# Side-chain replacements in a minibinder for a PadR family regulator

A tryptophan on one of the target's helices, with a tyrosine and a phenylalanine nearby, gives this binding site its aromatic character. The target is a PadR family transcriptional regulator from the TACK group, and the binder is a 75-residue design with two helices joined by an acidic loop.

Target sequence: MFNTKLKKIILHILRDKGGLHAYGIIKAFNEYTLGYYKPSTGALYPALKSLVEEGMVEEALVDGRKIYRLTDKGRIAISLDTPLQEHIKRVIAKDAPYRELWNIGKTIFSNWDKLDNSRREKVKMLVNEFEIRIREVIEGG

Starting binder: MSDAELFKKFLTFDIFVLSELKYFIEAFVYSDDDDDDSEEDVRFLKRAIKAISKAIKKLSKRLKKVLKEIKKEKQ

Computed backbone of the complex, before any changes:
Amino acid sequence: MFNTKLKKIILHILRDKGGLHAYGIIKAFNEYTLGYYKPSTGALYPALKSLVEEGMVEEALVDGRKIYRLTDKGRIAISLDTPLQEHIKRVIAKDAPYRELWNIGKTIFSNWDKLDNSRREKVKMLVNEFEIRIREVIEGG
Amino acid sequence: MSDAELFKKFLTFDIFVLSELKYFIEAFVYSDDDDDDSEEDVRFLKRAIKAISKAIKKLSKRLKKVLKEIKKEKQ
Repeated sequence: MFNTKLKKIILHILRDKGGLHAYGIIKAFNEYTLGYYKPSTGALYPALKSLVEEGMVEEALVDGRKIYRLTDKGRIAISLDTPLQEHIKRVIAKDAPYRELWNIGKTIFSNWDKLDNSRREKVKMLVNEFEIRIREVIEGG
Repeated sequence: MSDAELFKKFLTFDIFVLSELKYFIEAFVYSDDDDDDSEEDVRFLKRAIKAISKAIKKLSKRLKKVLKEIKKEKQ
């Protein structure tokens, strides 16, 4: 099973997102890998059970649903500075700009053939303005 | 900006992001932690690497066509 690698990613997700039910953890995997990977429930639940048994994660009932969240032991376990953990931090903790831009691009190109010329020009205008505004921020504008 | 220039921006971005994701998953697959992993567990992640590589190749081909189109527009 995906015990060691999967468990490390679960811990980072819970640190970044806080307490989540199992579906929320699967959704986070999917979001962070741009839809290229999400664990099955058959892989996820044994990993969660192992993390709970190790004292890294705790269960709580909220509105009749099981929520998983980090314990203090779990937070300490992922605080170690290693190359793998640095890559996980970069991908998970830096989710907003890359994931949001990826989703914007996907929306534009999935619908491009359906847009009339007026809407296509508006989209191009918005993208150009966004690029200019971002460049201004980066350059201290 | 032309349609081709818009496509160039997002194709370039998509290739960059997928390359970073591929690098992350590859580092994860080949880390020192794989002593406990079954061949089946690693196979899941290797399938993701293959799918991402295929997507990068497909996007790169589209980018080449877009770059040719931009070159024609500048004549």

All structures and binding effects come from computer modelling, and none has been measured. Every replacement is in the binder, and each variant is built on and compared with the reference, the best design up to that point.

## D14V/F28V/D33W

In the starting binder, Asp14 rests on target Trp102, Phe28 lies against target Lys5 and Ile9, and Asp33 forms a salt bridge with target Lys8. The predicted effect is negative. Both valines keep their predecessors' partners, but Trp33 trades the salt bridge for contact with target Thr4 and Lys8. Binder Phe10 and Phe13 also lose hydrophobic contacts, which may add to the cost.

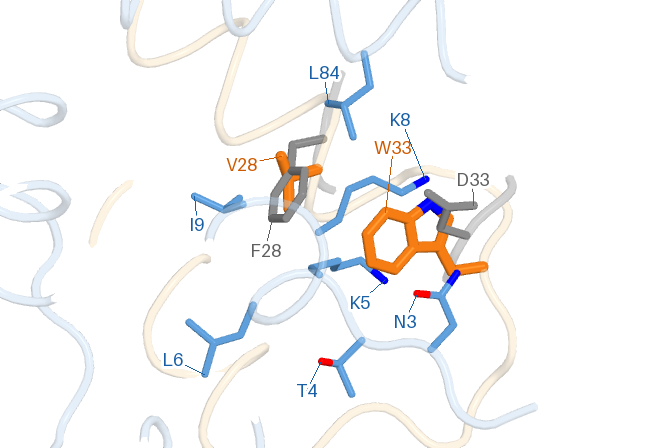
D33W and F28V near target Thr4, Lys5, Lys8 and Ile9, with old side chains gray, new ones orange and target residues blue. In every panel, a dashed line is a polar contact in that particular model; the text goes by what most predictions agree on, which may be fewer bonds.

## D14L/F16N/D41F/A51I

Binder Asp14, Phe16, Asp41 and Ala51 contact target Trp102, Tyr98, Phe2 and Tyr36, respectively. Predicted affinity falls. The model finds no reliable placement for this variant, so the cause cannot be traced.

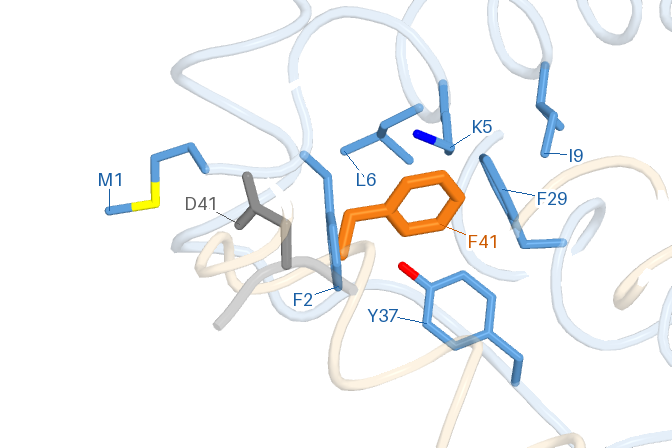
D41F near target Phe2 and Tyr37, with the variant laid onto the earlier design's pose.

## K9R/F10M/A27M/A48M

Binder Lys9 pairs with target Glu131, and Phe10 sits among target Ile104, Gly105, Ile108, Phe109 and Val127. Ala27 and Ala48 graze target His87 and Tyr36. These replacements are expected to hurt. The complex is again too uncertain to interpret, and the starting design remains the reference.

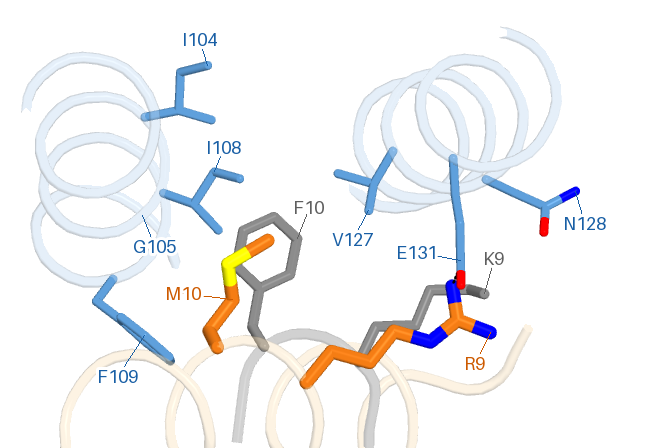
F10M and K9R near target Ile108, Phe109, Val127 and Glu131.

## D14F/A55D

Binder Asp14 touches only target Trp102, and Ala55 just reaches target Tyr36. The modelled interaction gets stronger, making this the new reference. Phe14 spans target Trp102, Gly105, Lys106 and Phe109, Asp55 hydrogen-bonds to Tyr36, and binder Arg62 now meets Phe109. A ring probably suits this hydrophobic surface better than a carboxylate, particularly where glycine leaves room, although the two replacements are not tested separately.

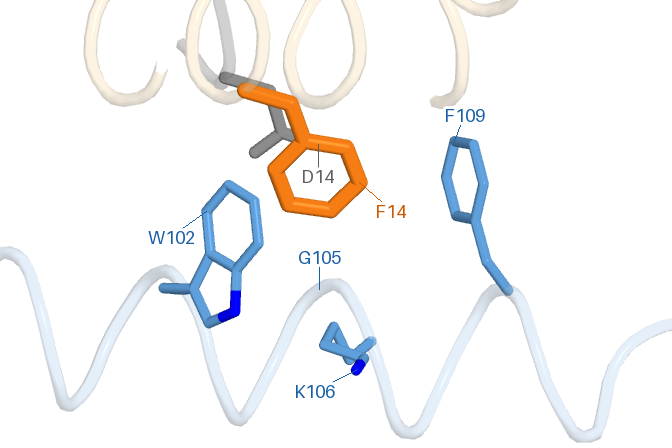
D14F beside target Trp102, Gly105, Lys106 and Phe109.

## E20V/D37R

Binder Glu20 brushes target His87 and Arg90, while Asp37 lies against target Asn3. Predicted binding is reduced. Val20 reaches target Ile92, but Arg37 approaches the like charge of target Lys5, and binder Phe24 loses His87. Removing acids and adding a base plausibly fits poorly with these basic target residues.

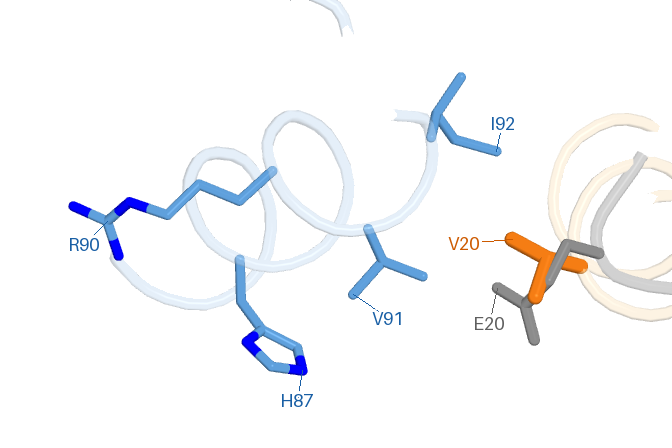
E20V near target His87, Arg90, Val91 and Ile92.

## D35E/D36L/L45E

Binder Asp35 has no stable partner, Asp36 skims target Met1, and Leu45 rests on target Tyr37. Predicted binding is about the same, so the reference stays. Glu35 remains free, Leu36 leans on Met1, and Glu45 keeps Tyr37 while adding a hydrogen bond. This region seems to accept varied chemistry.

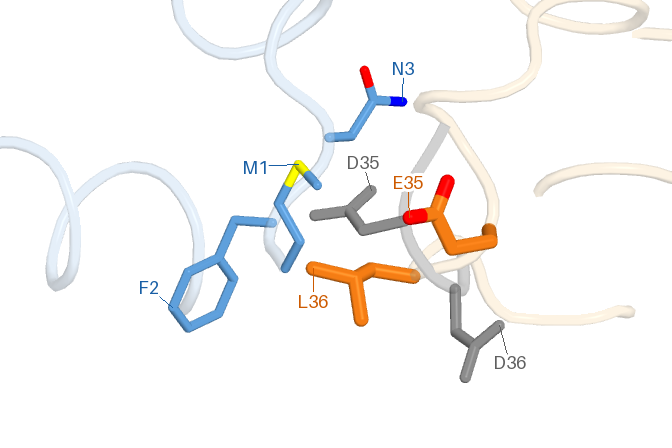
D36L and D35E near target Met1, Phe2 and Asn3.

## F7M/F10L/F44Q

Binder Phe7 contacts target Phe109 and Trp112, Phe10 contacts target Gly105, Ile108, Phe109 and Val127, and Phe44 now lacks a steady partner. Predicted affinity rises, and all three replacements are carried forward. Met7 keeps both aromatic partners, Leu10 retains Ile108 and Phe109, and Gln44 lightly meets target Tyr37, Lys38 and Ser40. Binder Asp3 gains a salt bridge to target Arg120. Slimmer side chains may let the helix settle better now that binder Phe14 occupies the adjacent turn.

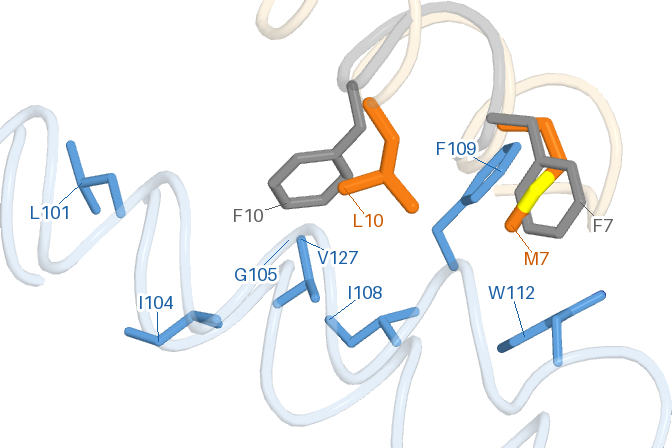
F10L and F7M near target Ile108, Phe109 and Trp112.

## L10F/Q44F

Phenylalanine returns in place of binder Leu10, which contacts target Ile108 and Phe109, and Gln44, which skirts target Tyr37, Lys38 and Ser40. The modelled interaction gets weaker. Phe44 rests on Tyr37, while Phe10 touches target Gly105 and Ile108 but misses Phe109. Since Met7 remains, Leu10, Gln44 or both appear to contribute to the preceding gain.

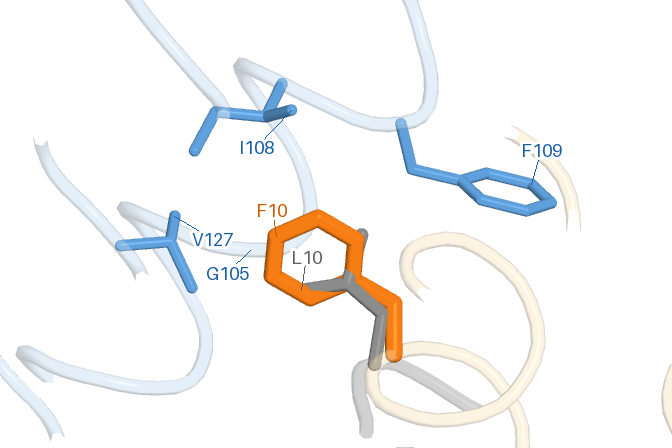
L10F near target Gly105, Ile108, Phe109 and Val127.

## M7I/F14Y

Binder Met7 lies on target Phe109 and Trp112, and Phe14 covers target Trp102, Gly105, Lys106 and Phe109. The predicted effect is negative. Ile7 keeps its partners, and Tyr14 hydrogen-bonds to the target backbone, but both Tyr14 and binder Leu10 lose Phe109. Burying a hydroxyl may cost more than its bonds return, or the branched isoleucine may fit less well than flexible methionine.

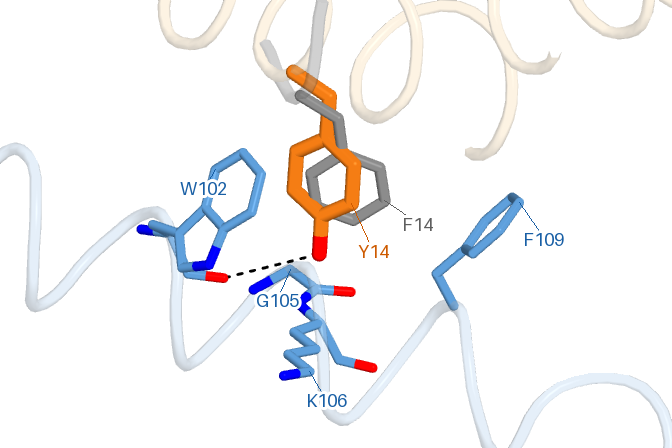
F14Y beside target Trp102, Gly105, Lys106 and Phe109.

## D3E/F28M/D35S

Binder Asp3 touches target Trp112 and pairs with Arg120 and Lys124. Phe28 covers target Lys5, Leu6 and Ile9, and Asp35 hydrogen-bonds to the backbone of target Met1. Predicted affinity falls. Glu3 gains a hydrogen bond to Trp112 but loses Lys124, Met28 contacts only target Phe2 and Ile9, and Ser35 comes free. Any of these losses could be responsible.

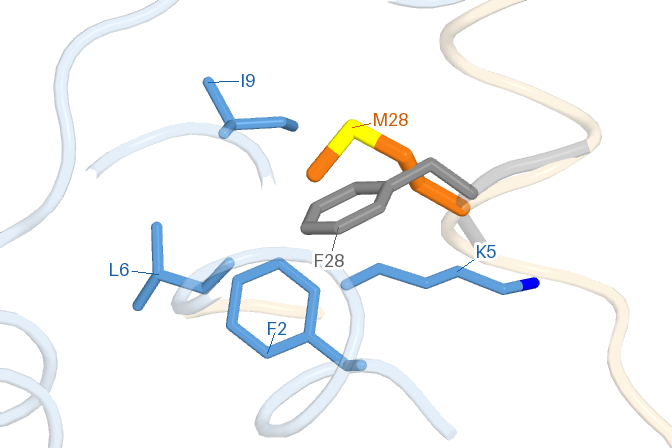
F28M near target Phe2, Lys5, Leu6 and Ile9.

## L10M/D37H/D55I

Binder Leu10 meets target Ile108 and Phe109, Asp37 grazes target Phe2 and Asn3, and Asp55 hydrogen-bonds to target Tyr36. This combination is expected to hurt. Met10 adds target Gly105, but His37 has no stable partner and Ile55 scarcely reaches Tyr36. Binder Leu18 and Ala51 also lose Tyr36, though the contacts do not single out a cause.

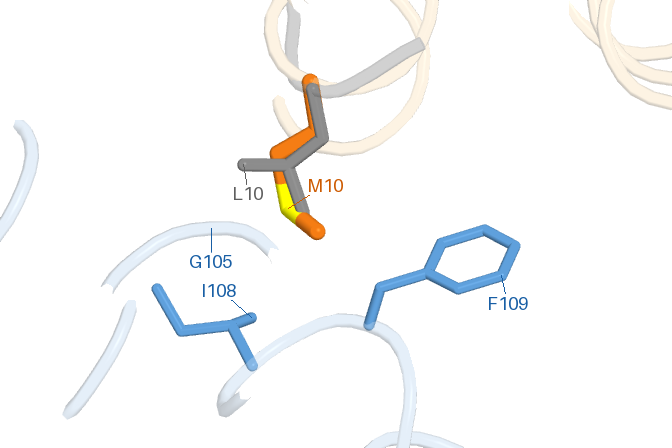
L10M near target Gly105, Ile108 and Phe109.

## F24I/D55V

Binder Phe24 contacts target Ile9, His87 and Ile88, and Asp55 bonds to target Tyr36. Predicted binding is essentially unchanged, and the reference is kept. Ile24 retains His87 and Ile88, while Val55 only brushes Tyr36, which binder Leu18 and Ala51 again lose. The Asp55 bond thus seems dispensable here, perhaps offset by a new one between binder Glu20 and His87.

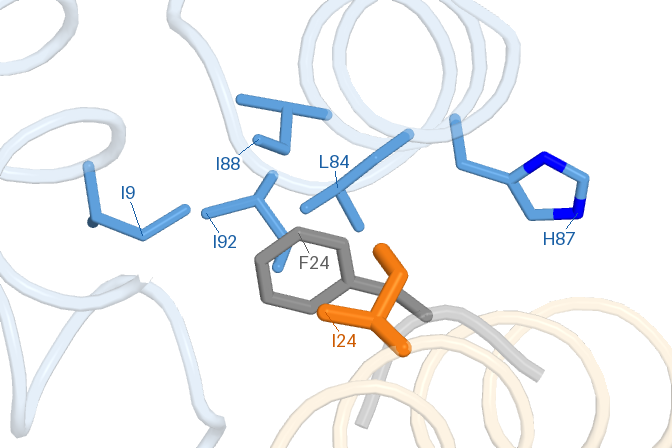
F24I near target Ile9, His87 and Ile88.

## K9L/F24Y

Binder Lys9 forms a salt bridge with target Glu131, and Phe24 lies against target Ile9, His87 and Ile88. The predicted effect is roughly neutral, and neither replacement is adopted. Leu9 just reaches target Val127, and Tyr24 shifts to target Arg90 and Val91. The salt bridge may contribute little, and position 24 appears tolerant.

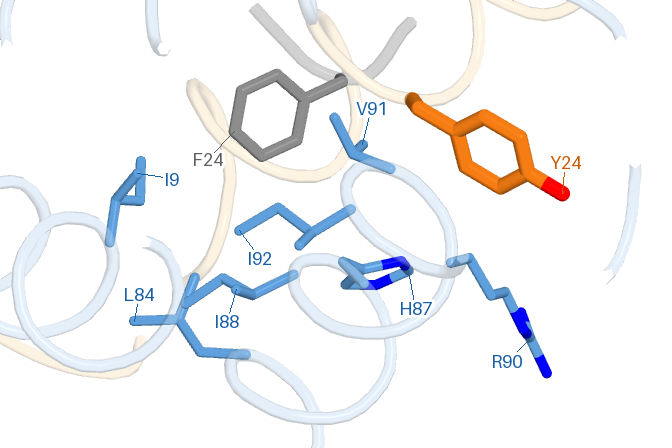
F24Y near target His87, Ile88, Arg90 and Val91.

## M7I/F14Y/A27K/R62K

Binder Met7, Phe14 and Arg62 all contact target Phe109, with Met7 also on Trp112 and Phe14 on Trp102, Gly105 and Lys106. Ala27 grazes target Lys5. Predicted binding is reduced. Ile7 and Tyr14 keep these partners, and Tyr14 again bonds to the target backbone, while Lys27 and Lys62 only skim target His87 and Phe109. Binder Leu10 loses Phe109 in both M7I/F14Y variants, suggesting that this pair disturbs the local packing.

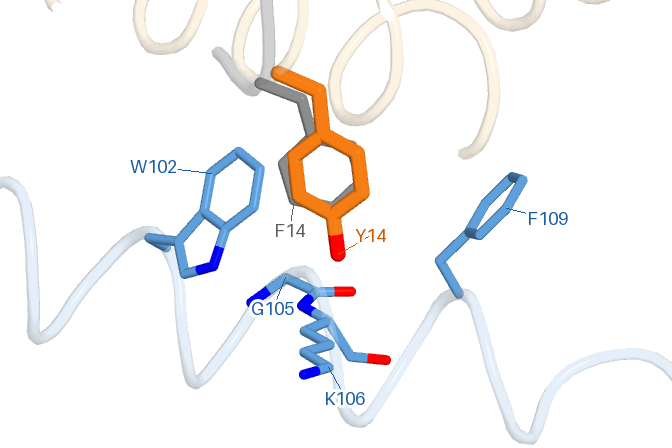
F14Y with target Trp102, Gly105, Lys106 and Phe109.

## F28W/I52M

Binder Phe28 covers target Lys5, Leu6 and Ile9, and Ile52 rests on target Tyr36. Predicted affinity barely moves, leaving the reference in place. Trp28 extends to target Phe29 and Tyr37, and Met52 keeps Tyr36. Binder Phe16, Leu21 and Ser31 lose contacts, possibly cancelling any benefit of the larger ring.

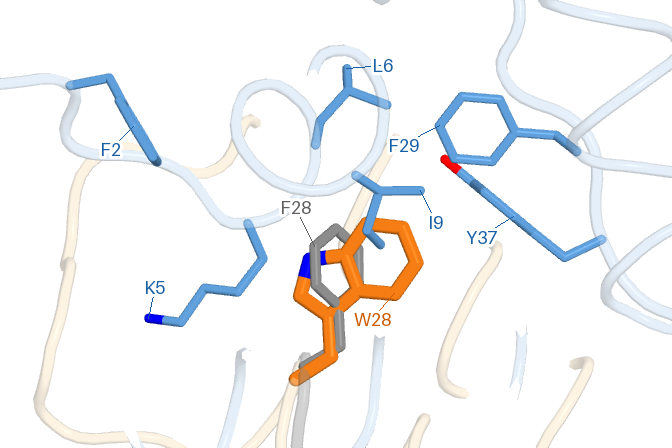
F28W near target Lys5, Leu6, Ile9, Phe29 and Tyr37.

## L10N/F13R/D36H/D37Q

Binder Leu10 contacts target Ile108 and Phe109, and Phe13 contacts target Leu101 and Trp102. Asp36 and Asp37 lightly touch the target's N-terminus. The modelled interaction gets far weaker, and no dependable complex emerges. Placing an amide and a charge against the hydrophobic surface is a likely cause, although the loop also changes.

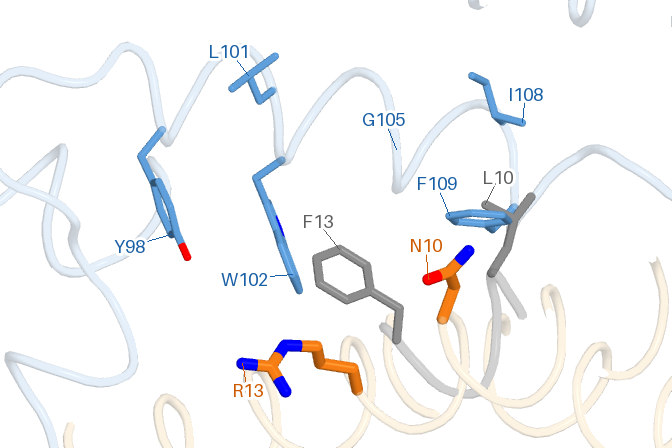
F13R and L10N near target Leu101, Trp102, Ile108 and Phe109.

## Y23H/A27Y/E39D/L59Y

Binder Tyr23 rests on and hydrogen-bonds to target His87, Ala27 grazes target Lys5, and Glu39 and Leu59 lack steady partners. Predicted binding is improved, and this variant becomes the reference. His23 lets go of the target, but Tyr27 covers target Leu84 and His87, and Asp39 meets target Phe2. Tyr59 lies on target Phe109 and hydrogen-bonds to Lys106. The new tyrosines probably widen the interface, though no replacement is tested alone.

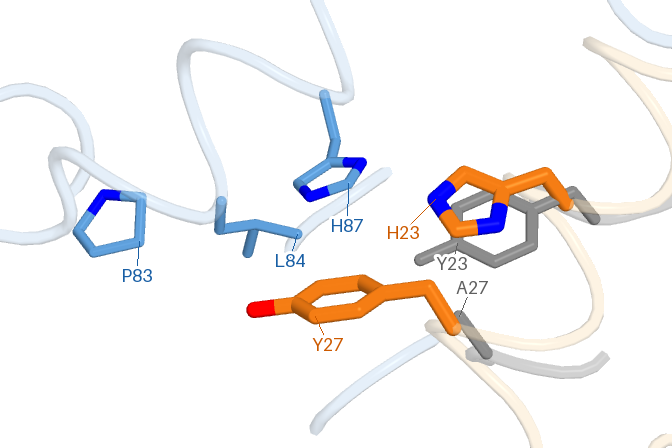
A27Y and Y23H near target Pro83, Leu84 and His87.

## What the target asks of a binder

The best design combines D14F/A55D, F7M/F10L/F44Q and Y23H/A27Y/E39D/L59Y. Its predicted binding is far better than that of the start, and its interface is modelled with confidence.

Final binder: MSDAELMKKLLTFFIFVLSELKHFIEYFVYSDDDDDDSDEDVRQLKRAIKAISKDIKKYSKRLKKVLKEIKKEKQ

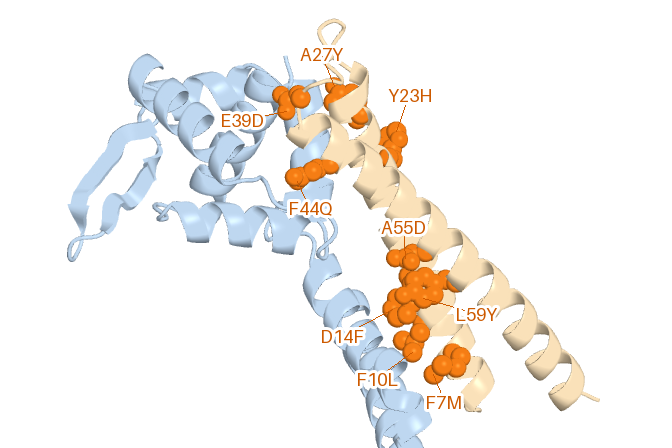
The final complex, with the target pale blue, the binder pale orange and side chains that differ from the start as orange spheres.

The predictions favor a continuous hydrophobic face on the binder's first helix. Met7, Leu10, Phe13 and Phe14 cover the target surface from Leu101 and Trp102 to Ile108, Phe109 and Trp112, with slimmer side chains at 7 and 10 and a plain aromatic ring at 14. Binder Leu18, Leu21 and Ile52 surround target Tyr36. Position 24 accepts several bulky residues near target His87, and position 28 takes a large aromatic against target Lys5 and Ile9.

At the edges, the favored design places binder Tyr27 and Tyr59 on additional surface, and binder Asp3 and Glu20 opposite target Arg120, Lys124 and Arg90. Because replacements come in groups, individual preferences remain inferences. The predictions argue against polar or charged residues at binder positions 10 and 13, the M7I/F14Y pair, a smaller side chain at 28, and positive charge near target Lys5.